Biochemist: The target is ADP-ribosyl-(dinitrogen reductase) hydrolase from Enterobacteriaceae: MTIVISKEIEDKLTNKHKVTIKEVHESLANFKGNLLIDNREQHRTNPPTNWFIAETNQRRELKVCFMIIDGDIHIKTAFEPNELERKIYAKHGKKTA

The starting antibody Fv, numbered sequentially along each chain (H: heavy, L: light, target residues unprefixed), is: VH: QVQLVQSGAEVKKPGASVKLSCKASGYTFTSSLMHWVRQAPGQSLEWLGWISPYTGKTQYSQKFQDRVTITRDTSARTSYMELSSLRSGDTAVYFCARAGEEFGLFELDYWGKGTLVTVSS VL: DIQMTQSPDSLAVSLGERATINCKSSQSIYFSNLKRNGLAWYQQKPGQPPKVLIYWGSNRYSGVPDRFSASGSGTDFTLTISSLQAADVAVYYCHQVYNKRITFGQGTKVEIK

Predicted complex (target, then binder):
């Protein structure tokens, strides 16, 4: 299994979102909750886009969006979540202790 | 709620083939790999392979790669497993199982109830 | 292929006592990019499909009692039931992932002493 970040995605992360590849890897490694699926009509994809919220090692919160293709993780975007996304993830994405 | 509904029991003779089905509901069929696993009576679990319902790509166990074919029909949300050149050692319960919620890859969180295949001469 | 070896093959434990099951892989199953081992644990009762207990080496699946815990590194993994209950009588399997392929251990039967 690999984490695939295309050059196009890397450029978007760096230039648009100010997110480094290192931060994406840290968020994946630190992730503990459930994956959510983006089912919004305007953003629905095939295969579905999965997302989660997790912190980097420097405690920066990132929403990471990806697709699972053939057993690999294909990163589509990552950015700091807004308050609505934090609330959605807190309600549906966190595991109970 | 996630459900995996498997086809009914089969009785086959050595040398025949069997094709089993697994219909998924309660989740997005293309979001997770579908796995097939078997268990002979009183024996351990044995992984056969997976299919990506999105691309149709498969990965097979080395032991079974020459005899197993896993397919899917995305419109029917159904996966199929065909095992050819059956022998008595293929008598087992055959399960389908989906990859789990965390990354949707290899941890099998929902399983079908299994289909018994009996191979007798 | 990576081999998975469980020990013991069977285990008898008194109610309320600790049960420990070991699983060993023939090579490392650590995913450095995710900082996780590609290991899961399953419970199977007679006539039922397996039920996932632990995923990614140490994470309890939703609804699994906290008396189940798991640890390990590289090649050596442990499932612990801290206080055995009657409902825990079952066969336990580890599984590993290597090169997108799954291998199960042979299983460990847990019984009440």
């Amino acid at each position: 299994m690999t984490i695939v970040i295309s050059k196009e995605i890397e450029d978007k992360l760096t230039n648009k979102h100010k997110v480094t590849i290192k931060e994406v890897h840290e968020s994946l490694a630190n992730f503990k909750g459930n994956l959510l699926i983006d089912n919004r009509e305007q953003h629905r994809t095939n295969p579905p886009t999965n997302w989660f919220i997790a912190e980097t090692n420097q405690r920066r919160e990132l929403k990471v969006c990806f697709m699972i293709i053939d057993g690999d993780i294909h990163i589509k975007t990552a950015f700091e979540p807004n308050e609505l996304e934090r609330k959605i993830y807190a309600k549906h994405g966190k595991k109970t202790a | 709620q996630v459900q995996l509904v498997q086809s009914g029991a089969e009785v086959k003779k050595p040398g025949a083939s069997v094709k089993l089905s697994c219909k998924a509901s309660g989740y997005t069929f293309t979001s997770s790999l579908m796995h097939w696993v078997r268990q002979a009576p009183g024996q351990s679990l044995e992984w056969l392979g997976w299919i990506s319902p999105y691309t149709g790509k498969t990965q097979y166990s080395q032991k079974f790669q020459d005899r197993v074919t896993i397919t899917r029909d995305t419109s029917a949300r159904t996966s199929y497993m065909e095992l050819s050149s059956l022998r008595s050692g293929d008598t087992a319960v055959y399960f389908c199982a989906r990859a789990g919620e965390e990354f949707g890859l290899f941890e099998l969180d929902y399983w079908g109830k299994g289909t018994l295949v009996t191979v007798s001469s | 292929d990576i081999q998975m070896t469980q020990s013991p093959d069977s285990l008898a434990v008194s109610l309320g006592e600790r049960a420990t099951i070991n699983c060993k892989s023939s090579q490392s199953i650590y995913f450095s990019n995710l900082k996780r081992n590609g290991l899961a644990w399953y419970q199977q009762k007679p006539g039922q499909p397996p039920k996932v207990l632990i995923y990614w080496g140490s994470n309890r699946y939703s609804g699994v009692p906290d008396r189940f815990s798991a640890s390990g590194s590289g090649t050596d993994f442990t499932l612990t039931i801290s206080s055995l209950q009657a409902a825990d009588v079952a066969v336990y399997y580890c599984h590993q992932v290597y090169n997108k392929r799954i291998t199960f251990g042979q299983g460990t039967k847990v019984e009440i002493k």

Structural biologist: All structures and binding effects here come from computation rather than measurement.

Biochemist: What happens with aspartate in place of H:Thr55, in CDR-H2?

Structural biologist: Predicted affinity is far lower, and no reliable pose emerges. The threonine hydrogen-bonds to target Asp70 and rests against it, so a second carboxylate probably replaces that bond with repulsion.

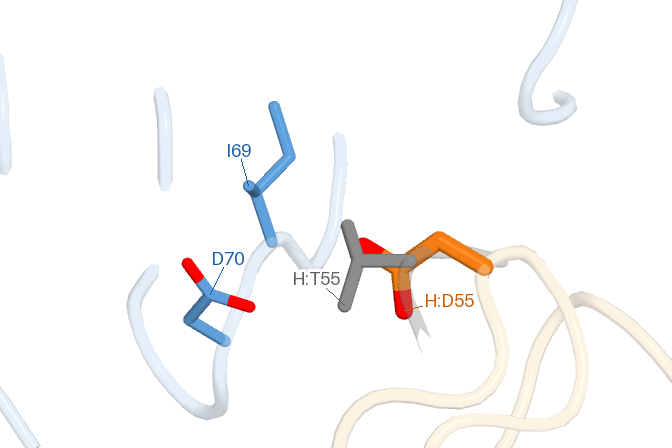
Aspartate in place of H:Thr55 near Ile69 and Asp70, with the old side chain gray, the new orange and target residues blue. Each close-up shows one of several predicted models, with close polar atoms joined by dashes; the text follows the consensus of the predictions, so the two can differ.

Biochemist: And glycine in place of H:Glu101 with tyrosine in place of H:Glu102, in CDR-H3?

Structural biologist: That ranks better and becomes the parent sequence. Position 101 only grazes Leu35 either way. The tyrosine keeps the glutamate's contact with Phe31 and adds packing and a backbone hydrogen bond at Lys32, though H:Thr30 and H:Ser52 lose hydrogen bonds. Either mutation could be responsible.

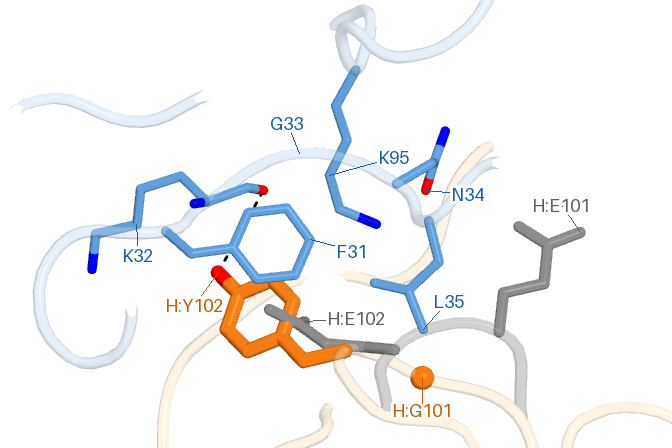
Glycine and tyrosine in place of H:Glu101 and H:Glu102, near Phe31, Lys32 and Leu35.

Biochemist: What about aspartate in place of L:Asn99, in CDR-L3?

Structural biologist: Predicted affinity is about the same, so the parent stays. Neither side chain holds a steady target contact, although those two heavy-chain hydrogen bonds reappear.

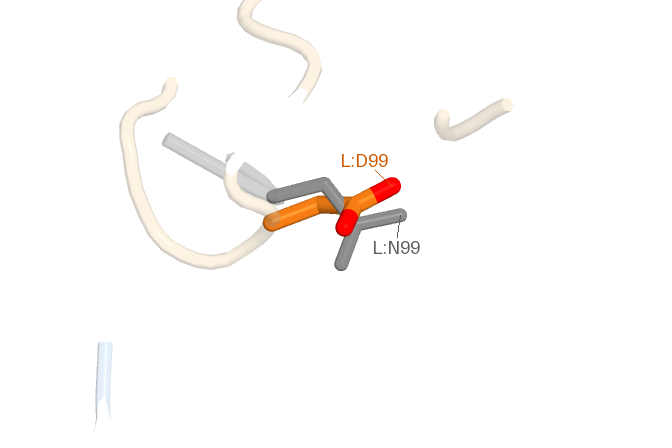
Aspartate in place of L:Asn99, with no target residue close enough to draw.

Biochemist: Suppose we have leucine in place of H:Ser31, in CDR-H1, and valine in place of H:Thr55?

Structural biologist: The candidate ranks far worse, without a dependable pose. Valine resembles threonine in shape but lacks the hydroxyl that bonds to Asp70. Leucine may also crowd the spot near Pro48, which serine only brushes.

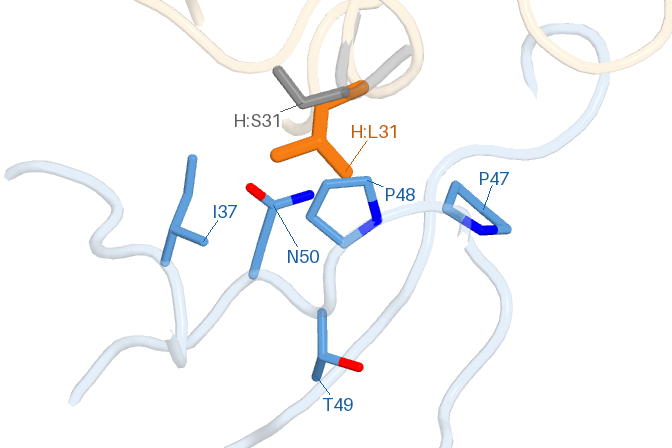
Leucine in place of H:Ser31, overlaid on the parent's pose near Ile37, Pro48 and Asn50.

Biochemist: In CDR-L1, how do aspartate in place of L:Leu34 and tyrosine in place of L:Arg36 fare?

Structural biologist: They are predicted to destabilize the complex severely, leaving the pose uncertain. The leucine lies against Met1 and Ile3, nonpolar surroundings likely to disfavor a charge. The arginine bonds to the backbone of Leu28, Ala29 and Phe31, a network tyrosine could hardly reproduce.

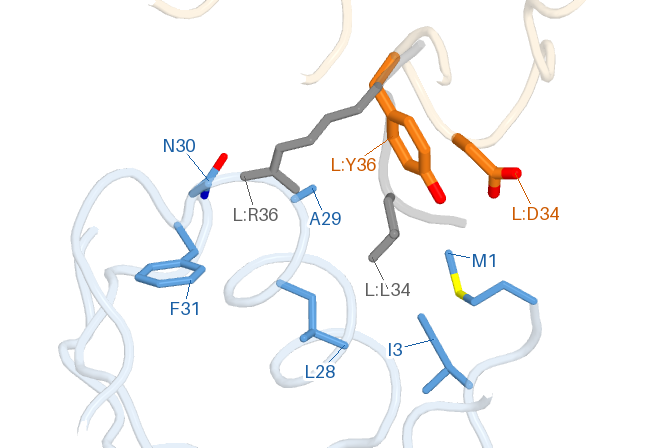
Aspartate and tyrosine in place of L:Leu34 and L:Arg36, overlaid on the parent's pose near Met1, Ile3, Leu28 and Phe31.

Biochemist: Then valine in place of H:Phe103, in CDR-H3, with tryptophan in place of L:Asn59, in CDR-L2?

Structural biologist: Predicted affinity is lower. Phenylalanine nestles among Leu28, Phe31, Phe66 and Ile73, whereas valine merely skims Asn34. Tryptophan gains contacts with Phe31, Lys32 and Lys95, but these apparently cannot make up for leaving that hydrophobic cluster.

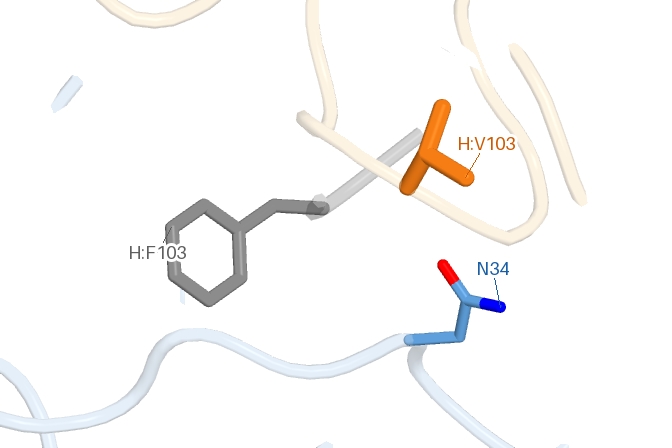
Valine in place of H:Phe103 near Asn34, with the parent overlaid on the new pose.

Biochemist: What does glutamate in place of L:Lys100 do in CDR-L3?

Structural biologist: It ranks far worse. The lysine forms a salt bridge with Asp72, bonds to the Asp70 backbone and touches Met1 and Gly71. Glutamate keeps none of this, probably because the acidic loop repels it.

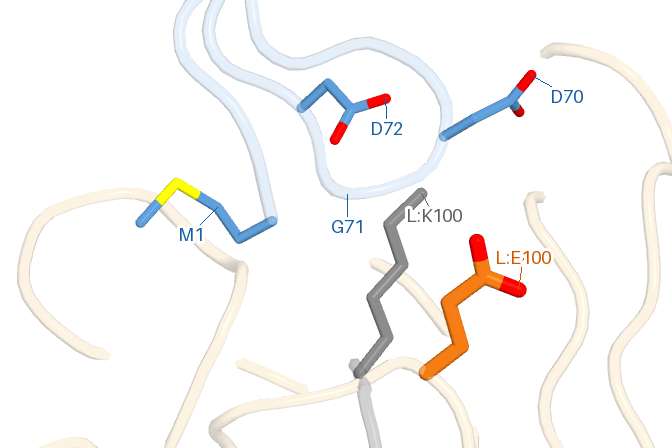
Glutamate in place of L:Lys100 near Met1, Asp70, Gly71 and Asp72.

Biochemist: How about isoleucine in place of L:Leu34, plus leucine in place of the framework's L:Tyr55?

Structural biologist: The ranking is essentially unchanged, and the parent stays. Isoleucine still meets Met1, trading Ile3 for Leu28, so the contact remains hydrophobic. The tyrosine's hydrogen bond to Lys95 disappears, suggesting it is dispensable here.

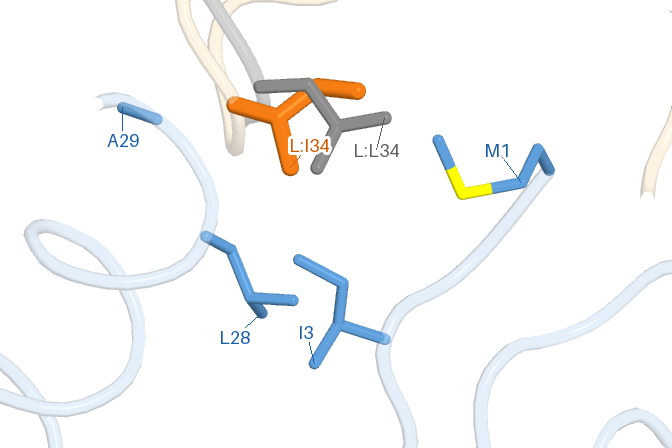
Isoleucine in place of L:Leu34 near Met1, Ile3 and Leu28.

Biochemist: And asparagine in place of H:Thr30, in CDR-H1, with valine in place of L:Asn33, in CDR-L1?

Structural biologist: Predicted affinity holds about level. The new asparagine hydrogen-bonds to Asn46, which threonine only grazes in the parent, and valine adds His25 to the existing Ile3 contact. The added contacts bring no clear gain, and neither mutation is kept.

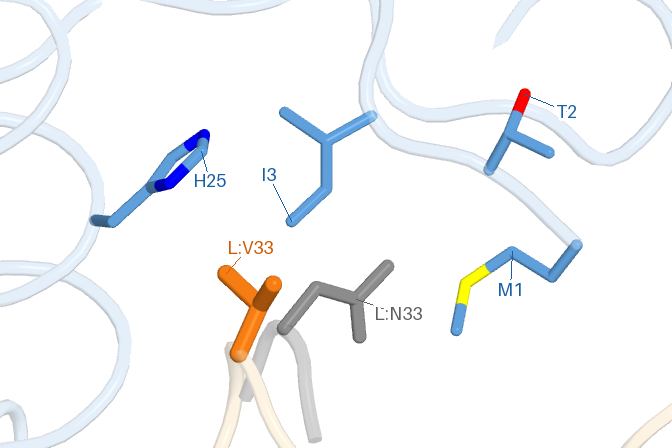
Valine in place of L:Asn33 near Ile3 and His25.

Biochemist: What comes of glycine in place of H:Ser52, in CDR-H2, and leucine in place of H:Phe106, in CDR-H3?

Structural biologist: The pair is predicted to stabilize the complex and is carried forward. Position 52 stays marginal to Asp70, while 106 loses its faint contact with Met1 and Gly71. H:Leu33 now meets Asp70 and H:Thr30 bonds to Asn46, but other contacts vanish. Smaller residues may let the loops settle, though the contacts give no clear explanation.

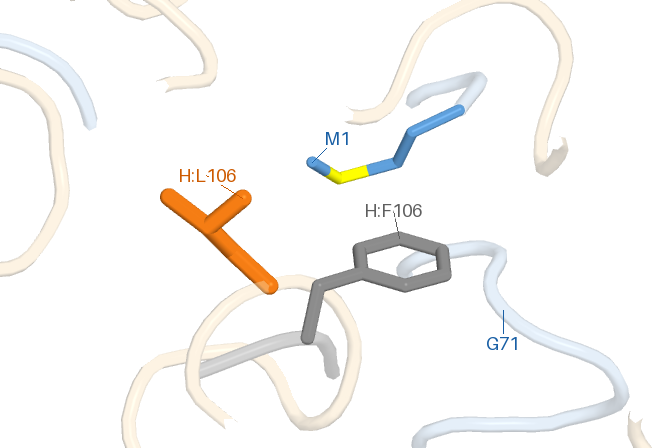
Leucine in place of H:Phe106 near Met1 and Gly71.

Biochemist: Next, aspartate in place of H:Tyr54, in CDR-H2, with isoleucine in place of H:Tyr102?

Structural biologist: This candidate ranks worse. H:Tyr54 lies against Asn46 and Pro47, which aspartate scarcely reaches. Isoleucine gives up the packing and backbone bond at Phe31, just brushing Leu35. Either loss could matter.

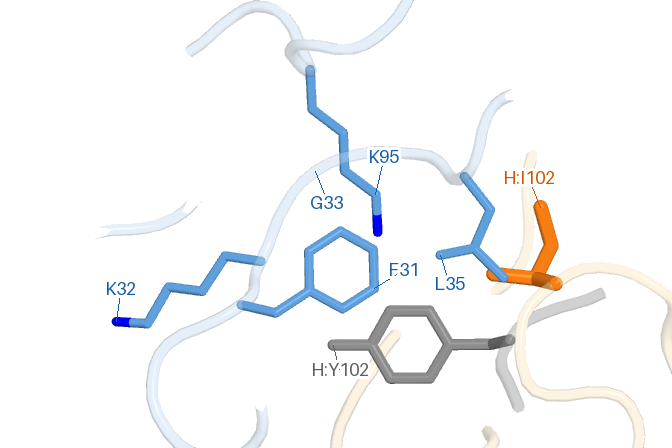
Isoleucine in place of H:Tyr102 near Phe31 and Leu35.

Biochemist: What about aspartate in place of H:Tyr102, alone?

Structural biologist: Predicted affinity barely moves, so tyrosine stays. Aspartate loses the backbone bond but still touches Phe31 and forms a salt bridge with Lys95, which may compensate. An aromatic ring seems optional here.

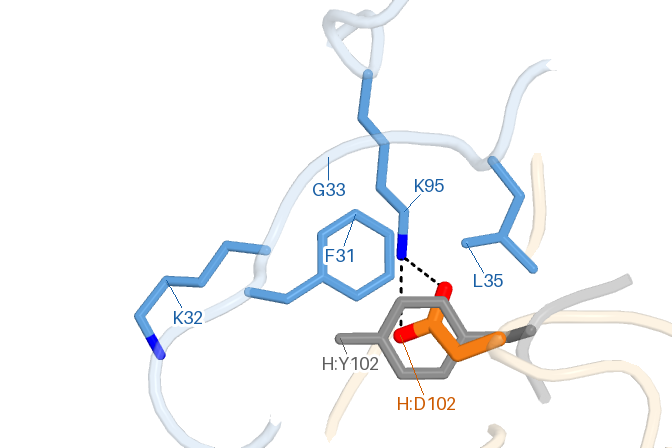
Aspartate in place of H:Tyr102 near Phe31 and Lys95.

Biochemist: And glycine in place of H:Ser31?

Structural biologist: Predicted affinity is higher, making this the parent sequence. Serine presses on Pro48 in the previous parent, while glycine only skims Pro48 and Ile68. Less contact helps, perhaps by relieving crowding or freeing the backbone.

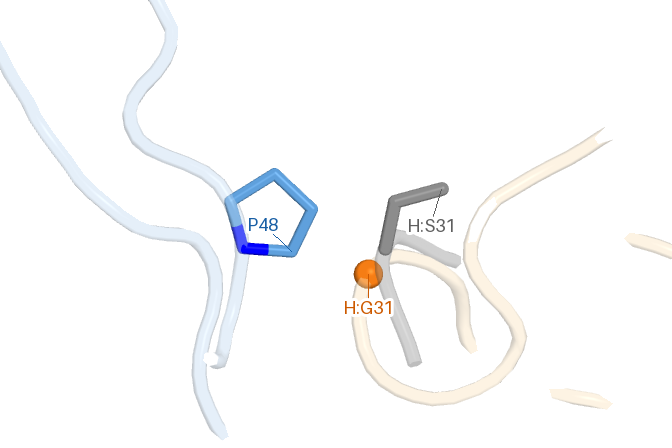
Glycine in place of H:Ser31 near Pro48.

Biochemist: How do phenylalanine in place of H:Leu33, in CDR-H1, and lysine in place of H:Leu105, in CDR-H3, turn out?

Structural biologist: They rank far worse, with no trustworthy pose. Both leucines sit against Gly71, with H:Leu33 also meeting Asp70 and H:Leu105 meeting Met1. The ring may be too bulky, or the charge too costly to bury.

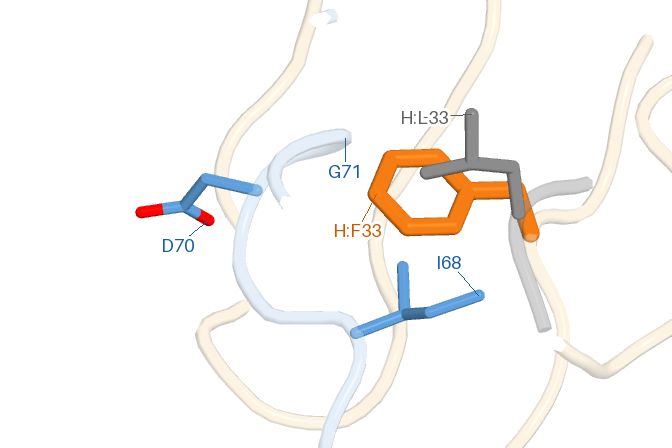
Phenylalanine in place of H:Leu33 near Ile68, Asp70 and Gly71.

Biochemist: What if we have leucine in place of both H:Tyr102 and H:Phe103?

Structural biologist: The candidate ranks about level and is not kept. H:Leu102 touches Phe31 but loses the tyrosine's backbone bonds, which in this parent go to Lys32 and Gly33. H:Leu103 retains Phe31 and Phe66 while losing Leu28 and Ile73. Unlike valine, leucine seems long enough to reach the cluster.

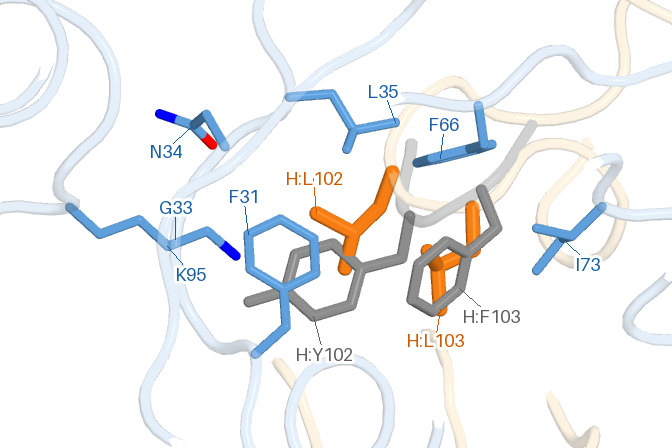
Leucines in place of H:Tyr102 and H:Phe103 near Phe31, Phe66 and Ile73.

Biochemist: And serine in place of H:Gly31, with aspartate in place of L:Asn59?

Structural biologist: They are predicted to destabilize the complex. Serine returns to Pro48, L:Asn33 loses Ile3, and position 59 has no steady contact either way. Since glycine alone helps, its reversal is the likelier cause.

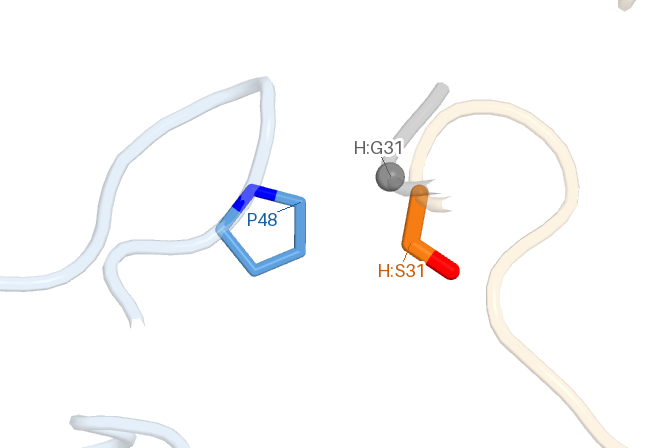
Serine in place of H:Gly31 near Pro48.

Biochemist: What about glutamine in place of H:Thr28, in CDR-H1, and isoleucine in place of H:Thr55?

Structural biologist: Predicted affinity is far lower. Glutamine keeps the Pro48 contact. Isoleucine lies against Ile69 and Asp70 but cannot hydrogen-bond to the carboxylate, and H:Tyr102 loses its backbone bonds. Every candidate replacing H:Thr55 fares badly, which points to its hydroxyl, although only aspartate appears alone.

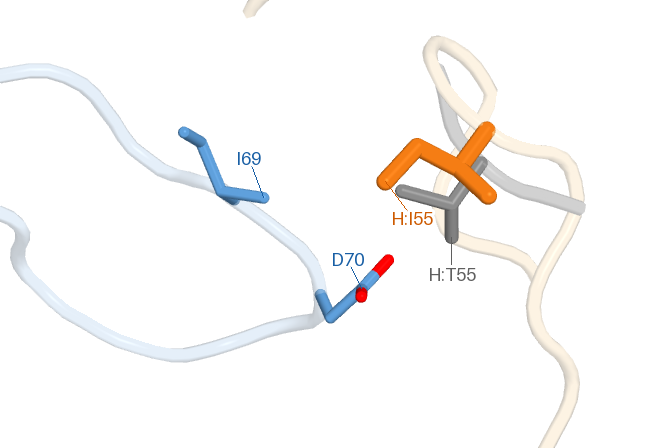
Isoleucine in place of H:Thr55 near Ile69 and Asp70.

Biochemist: Which design is best overall?

Structural biologist: The one combining H:Gly31, H:Gly52, H:Gly101, H:Tyr102 and H:Leu106. It ranks far better than the start and has a confidently predicted interface: VH: QVQLVQSGAEVKKPGASVKLSCKASGYTFTGSLMHWVRQAPGQSLEWLGWIGPYTGKTQYSQKFQDRVTITRDTSARTSYMELSSLRSGDTAVYFCARAGGYFGLLELDYWGKGTLVTVSS VL: DIQMTQSPDSLAVSLGERATINCKSSQSIYFSNLKRNGLAWYQQKPGQPPKVLIYWGSNRYSGVPDRFSASGSGTDFTLTISSLQAADVAVYYCHQVYNKRITFGQGTKVEIK

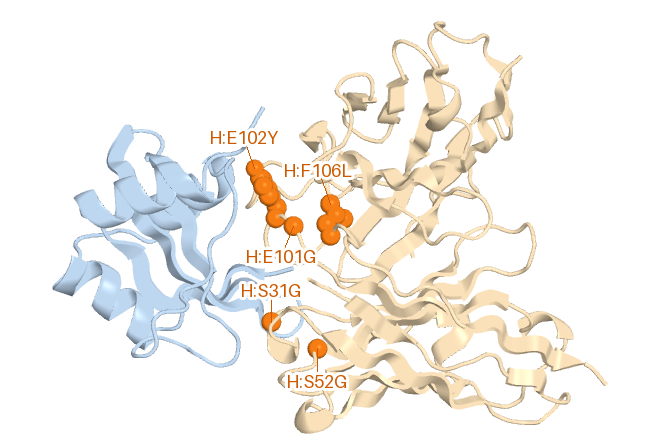
The final complex, with the target pale blue, the binder pale orange and mutated side chains as orange spheres.

Biochemist: So what does this target want from a binder?

Structural biologist: The predictions favor meeting its acidic Asp70–Asp72 loop with a hydroxyl at H:55 and a positive charge at L:100. They favor phenylalanine, or perhaps leucine, at H:103 for the cluster around Phe31 and Phe66, and glycine at H:31 beside Pro48. H:102 accepts several chemistries.

Paired mutations suggest, less certainly, keeping leucines at H:33 and H:105, an aliphatic residue at L:34 against Met1, arginine at L:36 for the target backbone, and tyrosine at H:54 against Pro47. Avoid negative charge facing the acidic loop, and probably also nonpolar replacements for H:Thr55, a short side chain at H:103 and extra bulk at H:31 or H:33.